An exposed edge of β-sheet poses a mixed chemical problem: a partner has to satisfy backbone hydrogen bonds, cover greasy side chains and accommodate the charges around them. Here that edge belongs to a GIY-YIG nuclease family protein from Bacillaceae.

Target: MYGWLVTDAMIKSSDVGKKGWRTGLPDRGIYRFYNSDGELLYIGWSTVLLERILEHIRGRSSNSKEFHHEISTILITAAKNFDNVFKYNKNVDDVEKLMVRALNPKYNKVFKKGYSNKRKPWK

Starting minibinder, 63 residues: MKSIEKLVEILRKKGRSEETIEWAVKHFKINEKESIGASPKDRKLIIIGDNGRSAVVDLAELE

Predicted structure:
């Protein structure tokens, strides 16, 4: 099984929201936040990815209120690049959950029970 | 690494600042450590920096 951590876009946090920042970016996928030292802060996913990133950067998300000022770099993996993981019935429950377990980001809360594709269907 | 040298060359040809190139290289190295088994033949890397400017790197050029 090929990996699903491939990076499709790298964005400086200071450039989020500037004219043209959305150019070519996917709007469905996984985002990873890093601080200026390269430490992994947070992993999330969204079907409205660019709006979600804006919310985080601007401090409008409860999930990132604690650390949104630390965000320096955003890496994006487009949803199309991990669809194969969801097609296998051997139960990747949630790509976000798998990545959080594998990469142990600083600010993701301990894996919440019941978090699965059924609650946030991958479309 | 040959892929890193190619990335730097591409970004310089696209007129990206040395600050943005250094930042991109740093996070590309992180990406290589976190990537598992992807085949990038038809894939692109989009880099947003230098005041919202987009640079598109064809991953095949880094092979």
């Amino acid at each position: 099984m090929y990996g699903w951590l491939v990076t499709d876009a790298m964005i400086k946090s200071s450039d989020v929201g500037k004219k043209g920042w959305r150019t070519g970016l996917p709007d469905r996928g996984i985002y990873r936040f890093y601080n200026s030292d390269g430490e992994l802060l947070y992993i999330g996913w969204s079907t409205v990815l660019l709006e979600r990133i804006l919310e985080h950067i601007r401090g409008r998300s409860s999930n990132s209120k604690e650390f949104h000022h630390e965000i320096s770099t955003i890496l994006i993996t487009a949803a199309k690049n991990f669809d194969n993981v969801f097609k296998y019935n051997k139960n990747v429950d949630d790509v976000e959950k798998l990545m959080v377990r594998a990469l142990n980001p600083k600010y993701n809360k301990v894996f919440k029970k019941g978090y699965s594709n059924k609650r946030k269907p991958w479309k | 690494m040959k892929s890193i040298e190619k990335l730097v060359e591409i970004l310089r040809k696209k007129g990206r600042s040395e600050e943005t190139i250094e930042w991109a290289v740093k996070h590309f190295k992180i990406n290589e450590k976190e990537s598992i088994g992807a085949s990038p033949k038809d894939r692109k890397l989009i880099i947003i920096g230098d005041n919202g400017r987009s640079a598109v790197v064809d991953l095949a050029e880094l092979e």

The binder pairs its first strand with the target's edge and rests its second helix alongside. All structures and binding outcomes here are computed, not measured. Each mutant is compared with the parent, the best design so far, and edited residues always belong to the binder.

Asn31, in the second helix, hydrogen-bonds to target Thr7. Would N31D tighten or loosen the grip on the target?

Prediction: Loosen it, greatly. No reliable bound structure emerges. Aspartate is similar in size but charged and unable to donate a side-chain hydrogen bond, and either difference may matter.

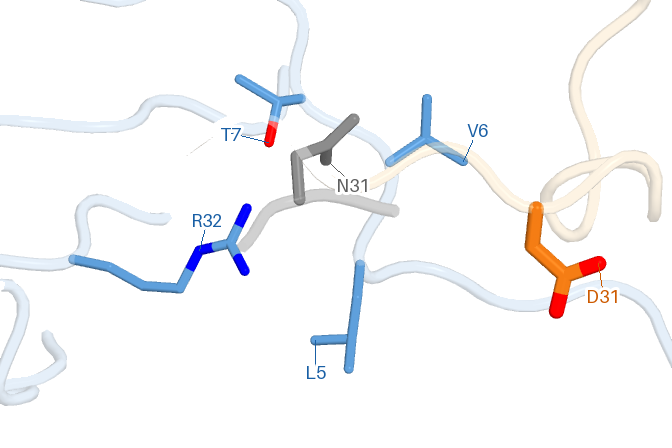
N31D laid onto the parent's pose, with the old side chain gray, the new one orange, and target Leu5, Val6, Thr7 and Arg32 blue. Each close-up shows one of several predicted models, with close polar atoms joined by dashes; the text follows the consensus of the predictions, so the two can differ.

Ser3, in the first helix, makes no lasting target contact. What does S3K do to binding?

Prediction: It enhances binding, and this mutant becomes the parent. Lys3 has no steady partner either, although binder Thr20 gains a hydrogen bond to target Lys12. The benefit is presumably indirect.

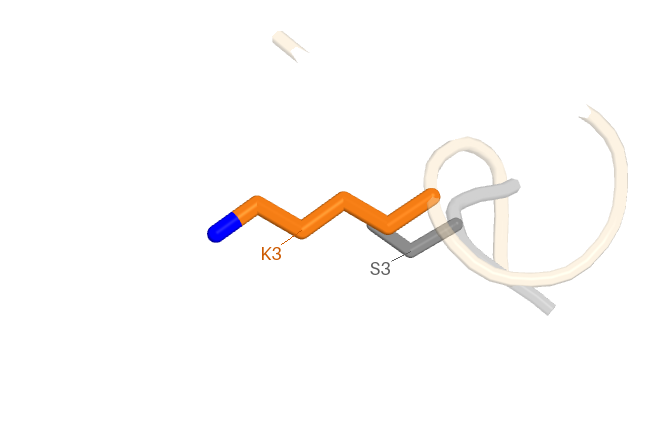
S3K, with no target residue near enough to draw.

Phe28, in the second helix, grazes target Met10, while Ser54, in the second strand, rests against target Thr23. Is binding lost with F28I/S54R?

Prediction: Yes, it declines sharply. Ile28 settles against Met10 and Arg54 adds a hydrogen bond to the Thr23 backbone, but binder Asn31 loses its packing with target Thr7. These contacts hardly explain the drop, and neither edit can be singled out.

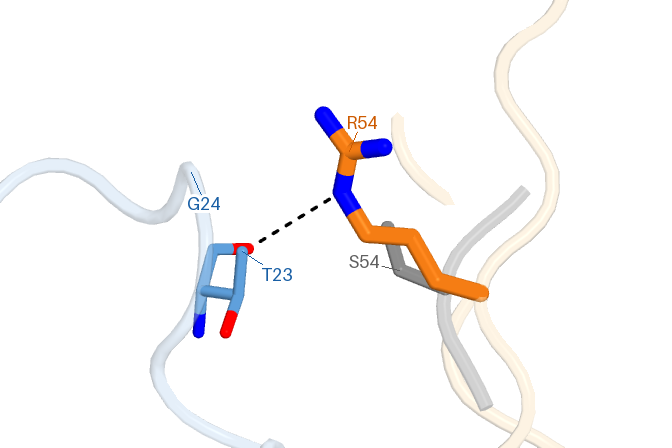
S54R beside target Thr23 and Gly24.

Loop residue Ile36 touches target Tyr2, Gly3 and Trp4. Ile48, in the first strand, pairs with the backbone of target Met10 and Lys12 and contacts Ile11, Trp21 and Leu25. Would I36L/I48D strengthen or weaken the hold?

Prediction: Weaken it severely, leaving no dependable placement. Burying a carboxylate among hydrophobic side chains is the likely cost, though I36L may contribute.

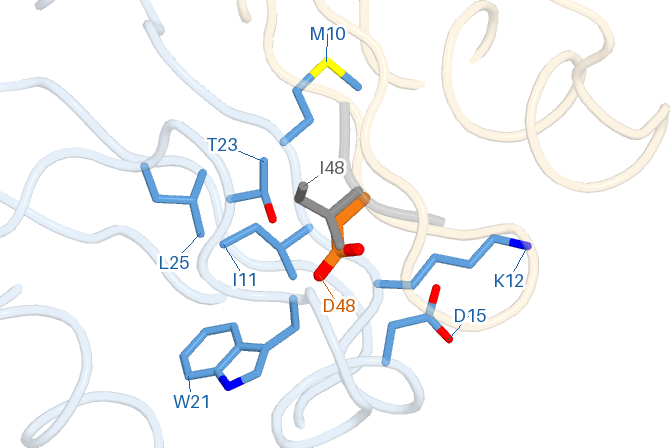
I48D overlaid on the parent's pose among target Ile11, Trp21 and Leu25.

Ile46, also in the first strand, pairs with the backbone of target Asp8 and Met10 and lies against Ala9, Gly24 and Leu25. How does I46M affect binding?

Prediction: It impairs binding badly, and the complex becomes uncertain. Methionine is still hydrophobic, but its longer side chain may fit poorly here.

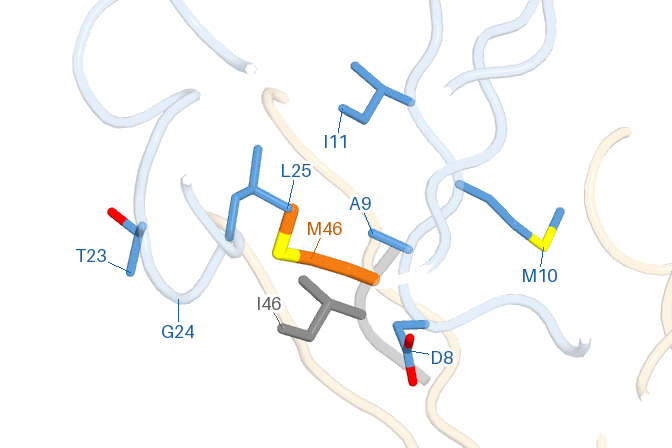
I46M overlaid on the parent's pose near target Ala9, Gly24 and Leu25.

In the parent carrying Lys3, Asn31 nestles against target Thr7, hydrogen-bonding to both its backbone and side chain. Is binding lost with N31D in this setting?

Prediction: Yes, steeply again, with no convincing complex. The repeat supports a role for the neutral amide.

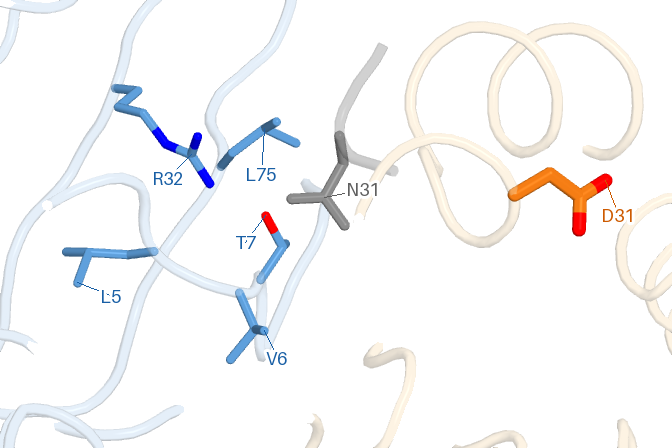
N31D overlaid on the parent's pose near target Thr7, Arg32 and Leu75.

Would N31R, replacing that same partner of target Thr7, tighten or loosen the grip?

Prediction: Loosen it drastically, with no settled binding mode. Arginine can donate hydrogen bonds, but it is probably too long, and target Arg32 nearby may repel it.

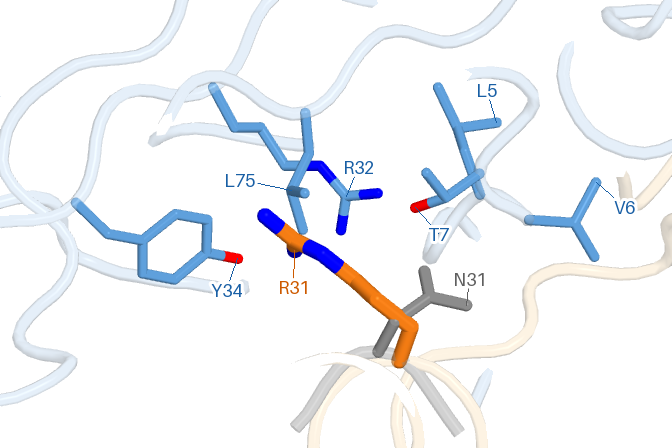
N31R overlaid on the parent's pose near target Thr7, Arg32 and Tyr34.

Loop residue Gly52 hydrogen-bonds through its backbone to target Asp15. What does G52A do to binding?

Prediction: It enhances binding and is carried forward. Ala52 keeps that bond and meets target Trp21, while binder Ile48 leaves Trp21 and binder Gly49 loses its bond to Asp15. A methyl group against the aromatic ring plausibly outweighs those losses.

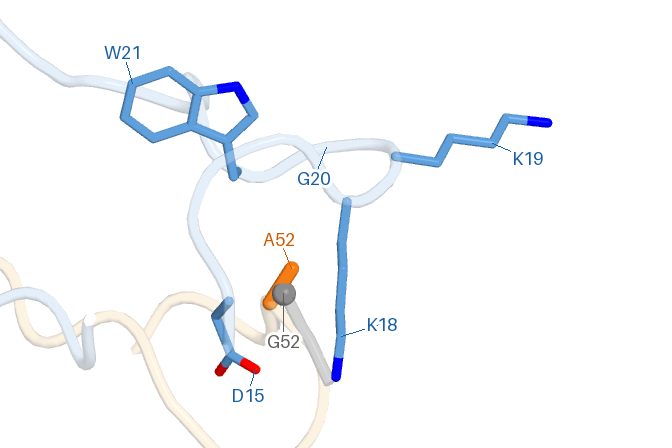
G52A beside target Asp15, Lys18 and Trp21.

Glu34, in the second helix, forms a salt bridge with target Arg32 and a hydrogen bond with target Tyr34. Loop residue Ala38 touches target Val6. Is binding lost with E34R/A38I?

Prediction: Yes, it falls heavily, and the binder cannot be placed reliably. Arginine facing arginine should repel, and isoleucine may crowd Val6, but the two effects cannot be separated.

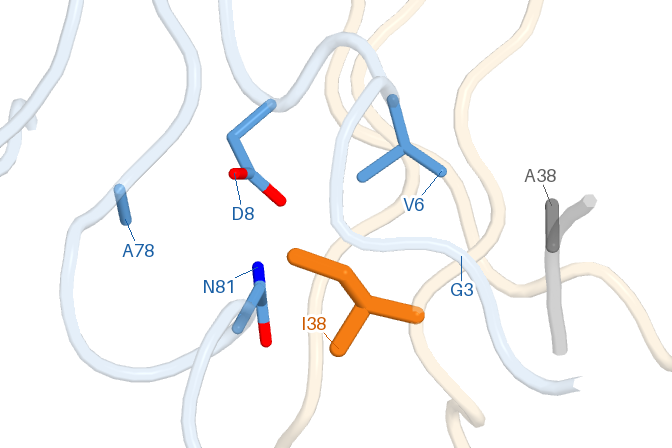
A38I overlaid on the parent's pose near target Val6, Asp8 and Asn81.

Pro40 sits in a loop without a persistent target contact. Would P40Y strengthen or weaken the hold?

Prediction: Weaken it greatly, with no trustworthy complex. The contacts offer no explanation, though this parent may depend on proline's rigidity.

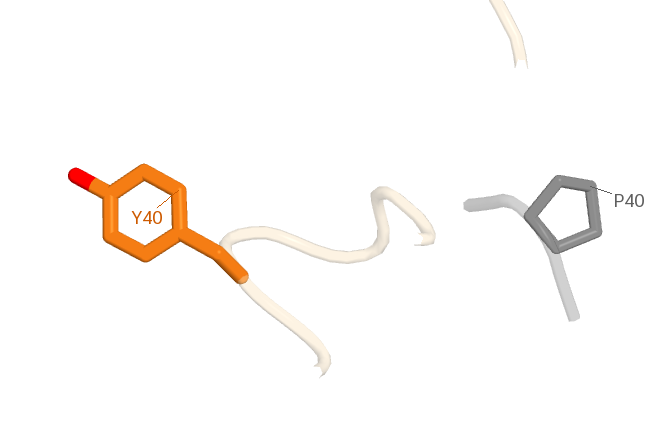
P40Y overlaid on the parent's pose, with no target residue close enough to show.

Ala52 bonds to target Asp15 and touches Trp21. How does A52V affect binding?

Prediction: It impairs binding severely, leaving the arrangement unresolved. A space that accepts a methyl group is probably too tight for branched valine.

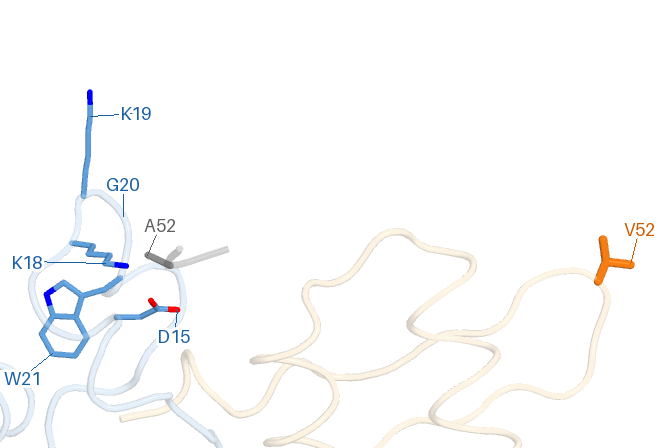
A52V overlaid on the parent's pose near target Asp15 and Trp21.

Asn31 now hydrogen-bonds to target Thr7 and Arg32, while Ala52 still meets target Asp15 and Trp21. Is binding lost with N31Y/A52M?

Prediction: Yes, it drops steeply, and no credible complex forms. Both positions have already responded poorly to larger residues, so crowding at either could be responsible.

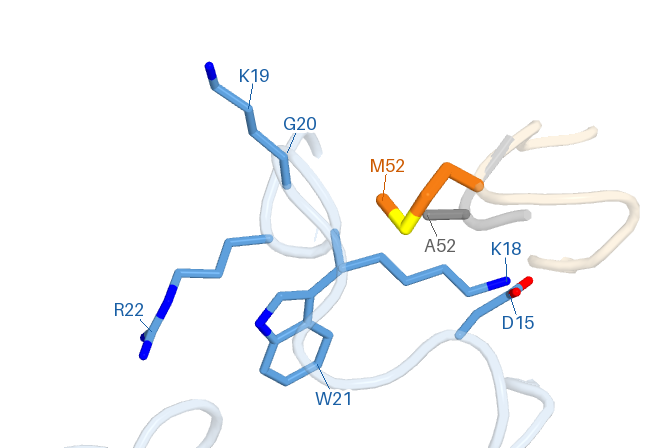
A52M beside target Asp15, Lys18 and Trp21.

His27, in the second helix, contacts target Met10 and Tyr34 and hydrogen-bonds to Thr73. Loop residue Arg43 touches target Val6 and forms a salt bridge with Asp8. Would H27Y/R43H tighten or loosen the grip?

Prediction: Tighten it, and both edits join the parent. Tyr27 lies against target Tyr34, Gly38 and Thr73, hydrogen-bonding to Ser72 and the Asn35 backbone. His43 keeps Val6 and trades the salt bridge for hydrogen bonds to target Asp8 and the Thr7 backbone. Binder Asn31 also reaches target Leu75, and Pro40 reaches target Val6. Tyrosine's longer reach seems to suit this partly polar surface, but either edit could supply the gain.

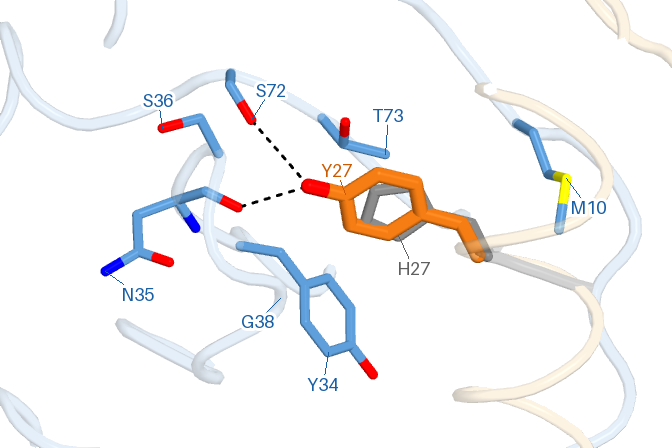
H27Y among target Tyr34, Asn35, Ser72 and Thr73.

Trp23, in the second helix, covers target Met10, Ile11 and Lys12 and hydrogen-bonds to Thr73. Asn31 engages target Thr7, Arg32 and Leu75. What does W23L/N31G do to binding?

Prediction: It impairs binding greatly. Leu23 retains only Lys12, Gly31 scarcely reaches Thr7, and binder Thr20 and Tyr27 lose their bonds to target Lys12 and Ser72. Shrinking both side chains probably unseats the helix, though each edit's share is unknown.

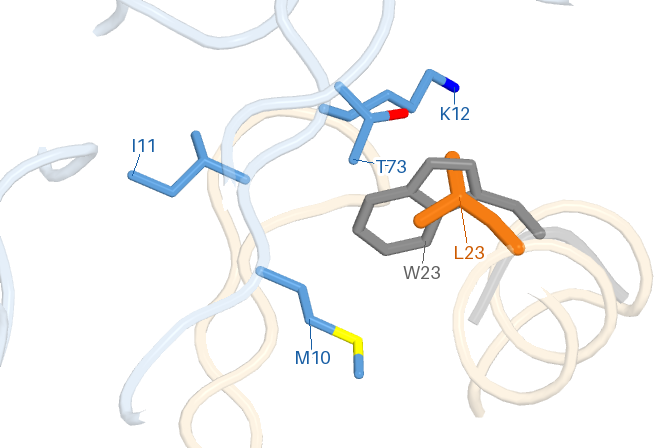
W23L beside target Met10, Ile11, Lys12 and Thr73.

Ile46 still pairs with the target strand and touches its Ala9, Gly24 and Leu25. Asp50, ending the binder's first strand, bonds through its backbone to target Asp15. Is binding lost with I46N/D50E?

Prediction: No, it is roughly preserved, and the parent stays. Both positions keep their backbone bonds, although Asn46 gives up Gly24 and Leu25 and binder Thr20 releases target Lys12. Backbone pairing and compact size may count for more than hydrophobicity at position 46, though methionine was tried in a different parent.

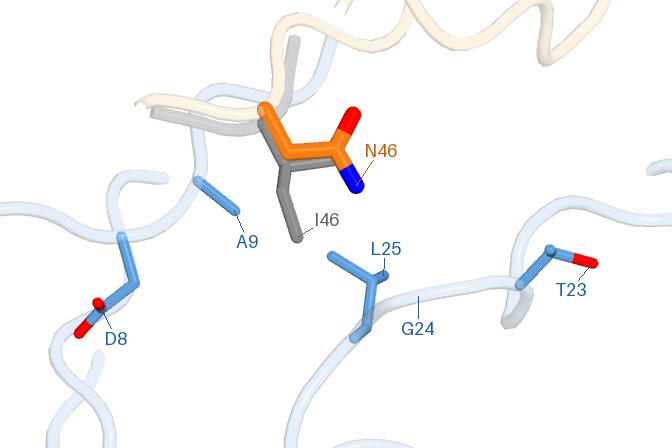
I46N beside target Asp8, Ala9, Gly24 and Leu25.

Pro40 now rests against target Val6. Would P40Y tighten or loosen this parent's grip?

Prediction: Neither, likely, so proline stays. Tyr40 finds no steady contact. The interface carrying Tyr27 and His43 may absorb a loop change that the earlier one could not.

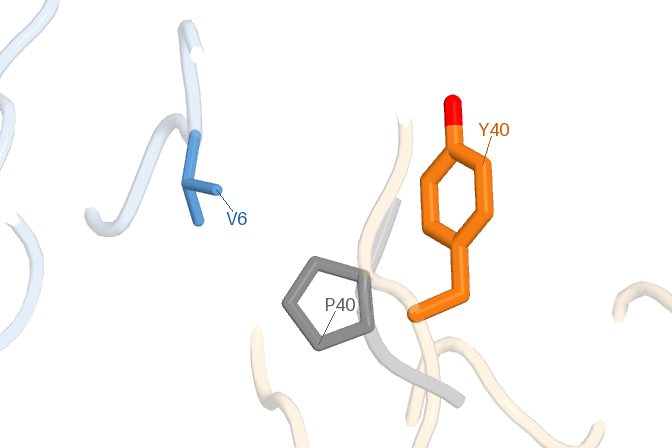
P40Y near target Val6.

The best design overall is S3K/H27Y/R43H/G52A, with a confidently modelled interface and much better predicted binding than the start.

Final sequence: MKKIEKLVEILRKKGRSEETIEWAVKYFKINEKESIGASPKDHKLIIIGDNARSAVVDLAELE

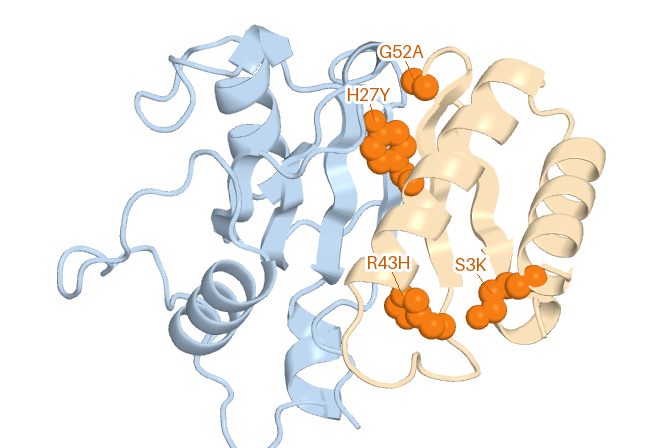
The final complex, with the target pale blue, the binder pale orange and the side chains changed from the start as orange spheres.

The predictions favor a binder whose strand pairs through positions 46 and 48 with target Asp8, Met10 and Lys12, while Leu45 and Ile48 cover the neighboring hydrophobic surface. Position 46 appears to accept isoleucine or compact asparagine. On the helix, they favor aromatics that can hydrogen-bond at 23 and 27, a small neutral amide at 31 and glutamate at 34, although only 31 was edited alone. Alanine suits position 52 beside target Trp21, histidine at 43 does well alongside Tyr27, and Lys3 seems to help from a distance.

The predictions disfavor charge at 31, side chains larger than alanine at 52 and methionine at 46. Paired edits also caution against an acid at 48, a base at 34 and a smaller residue at 23. Proline is the safer choice at 40, where the modelled cost of replacement depends on the rest of the binder.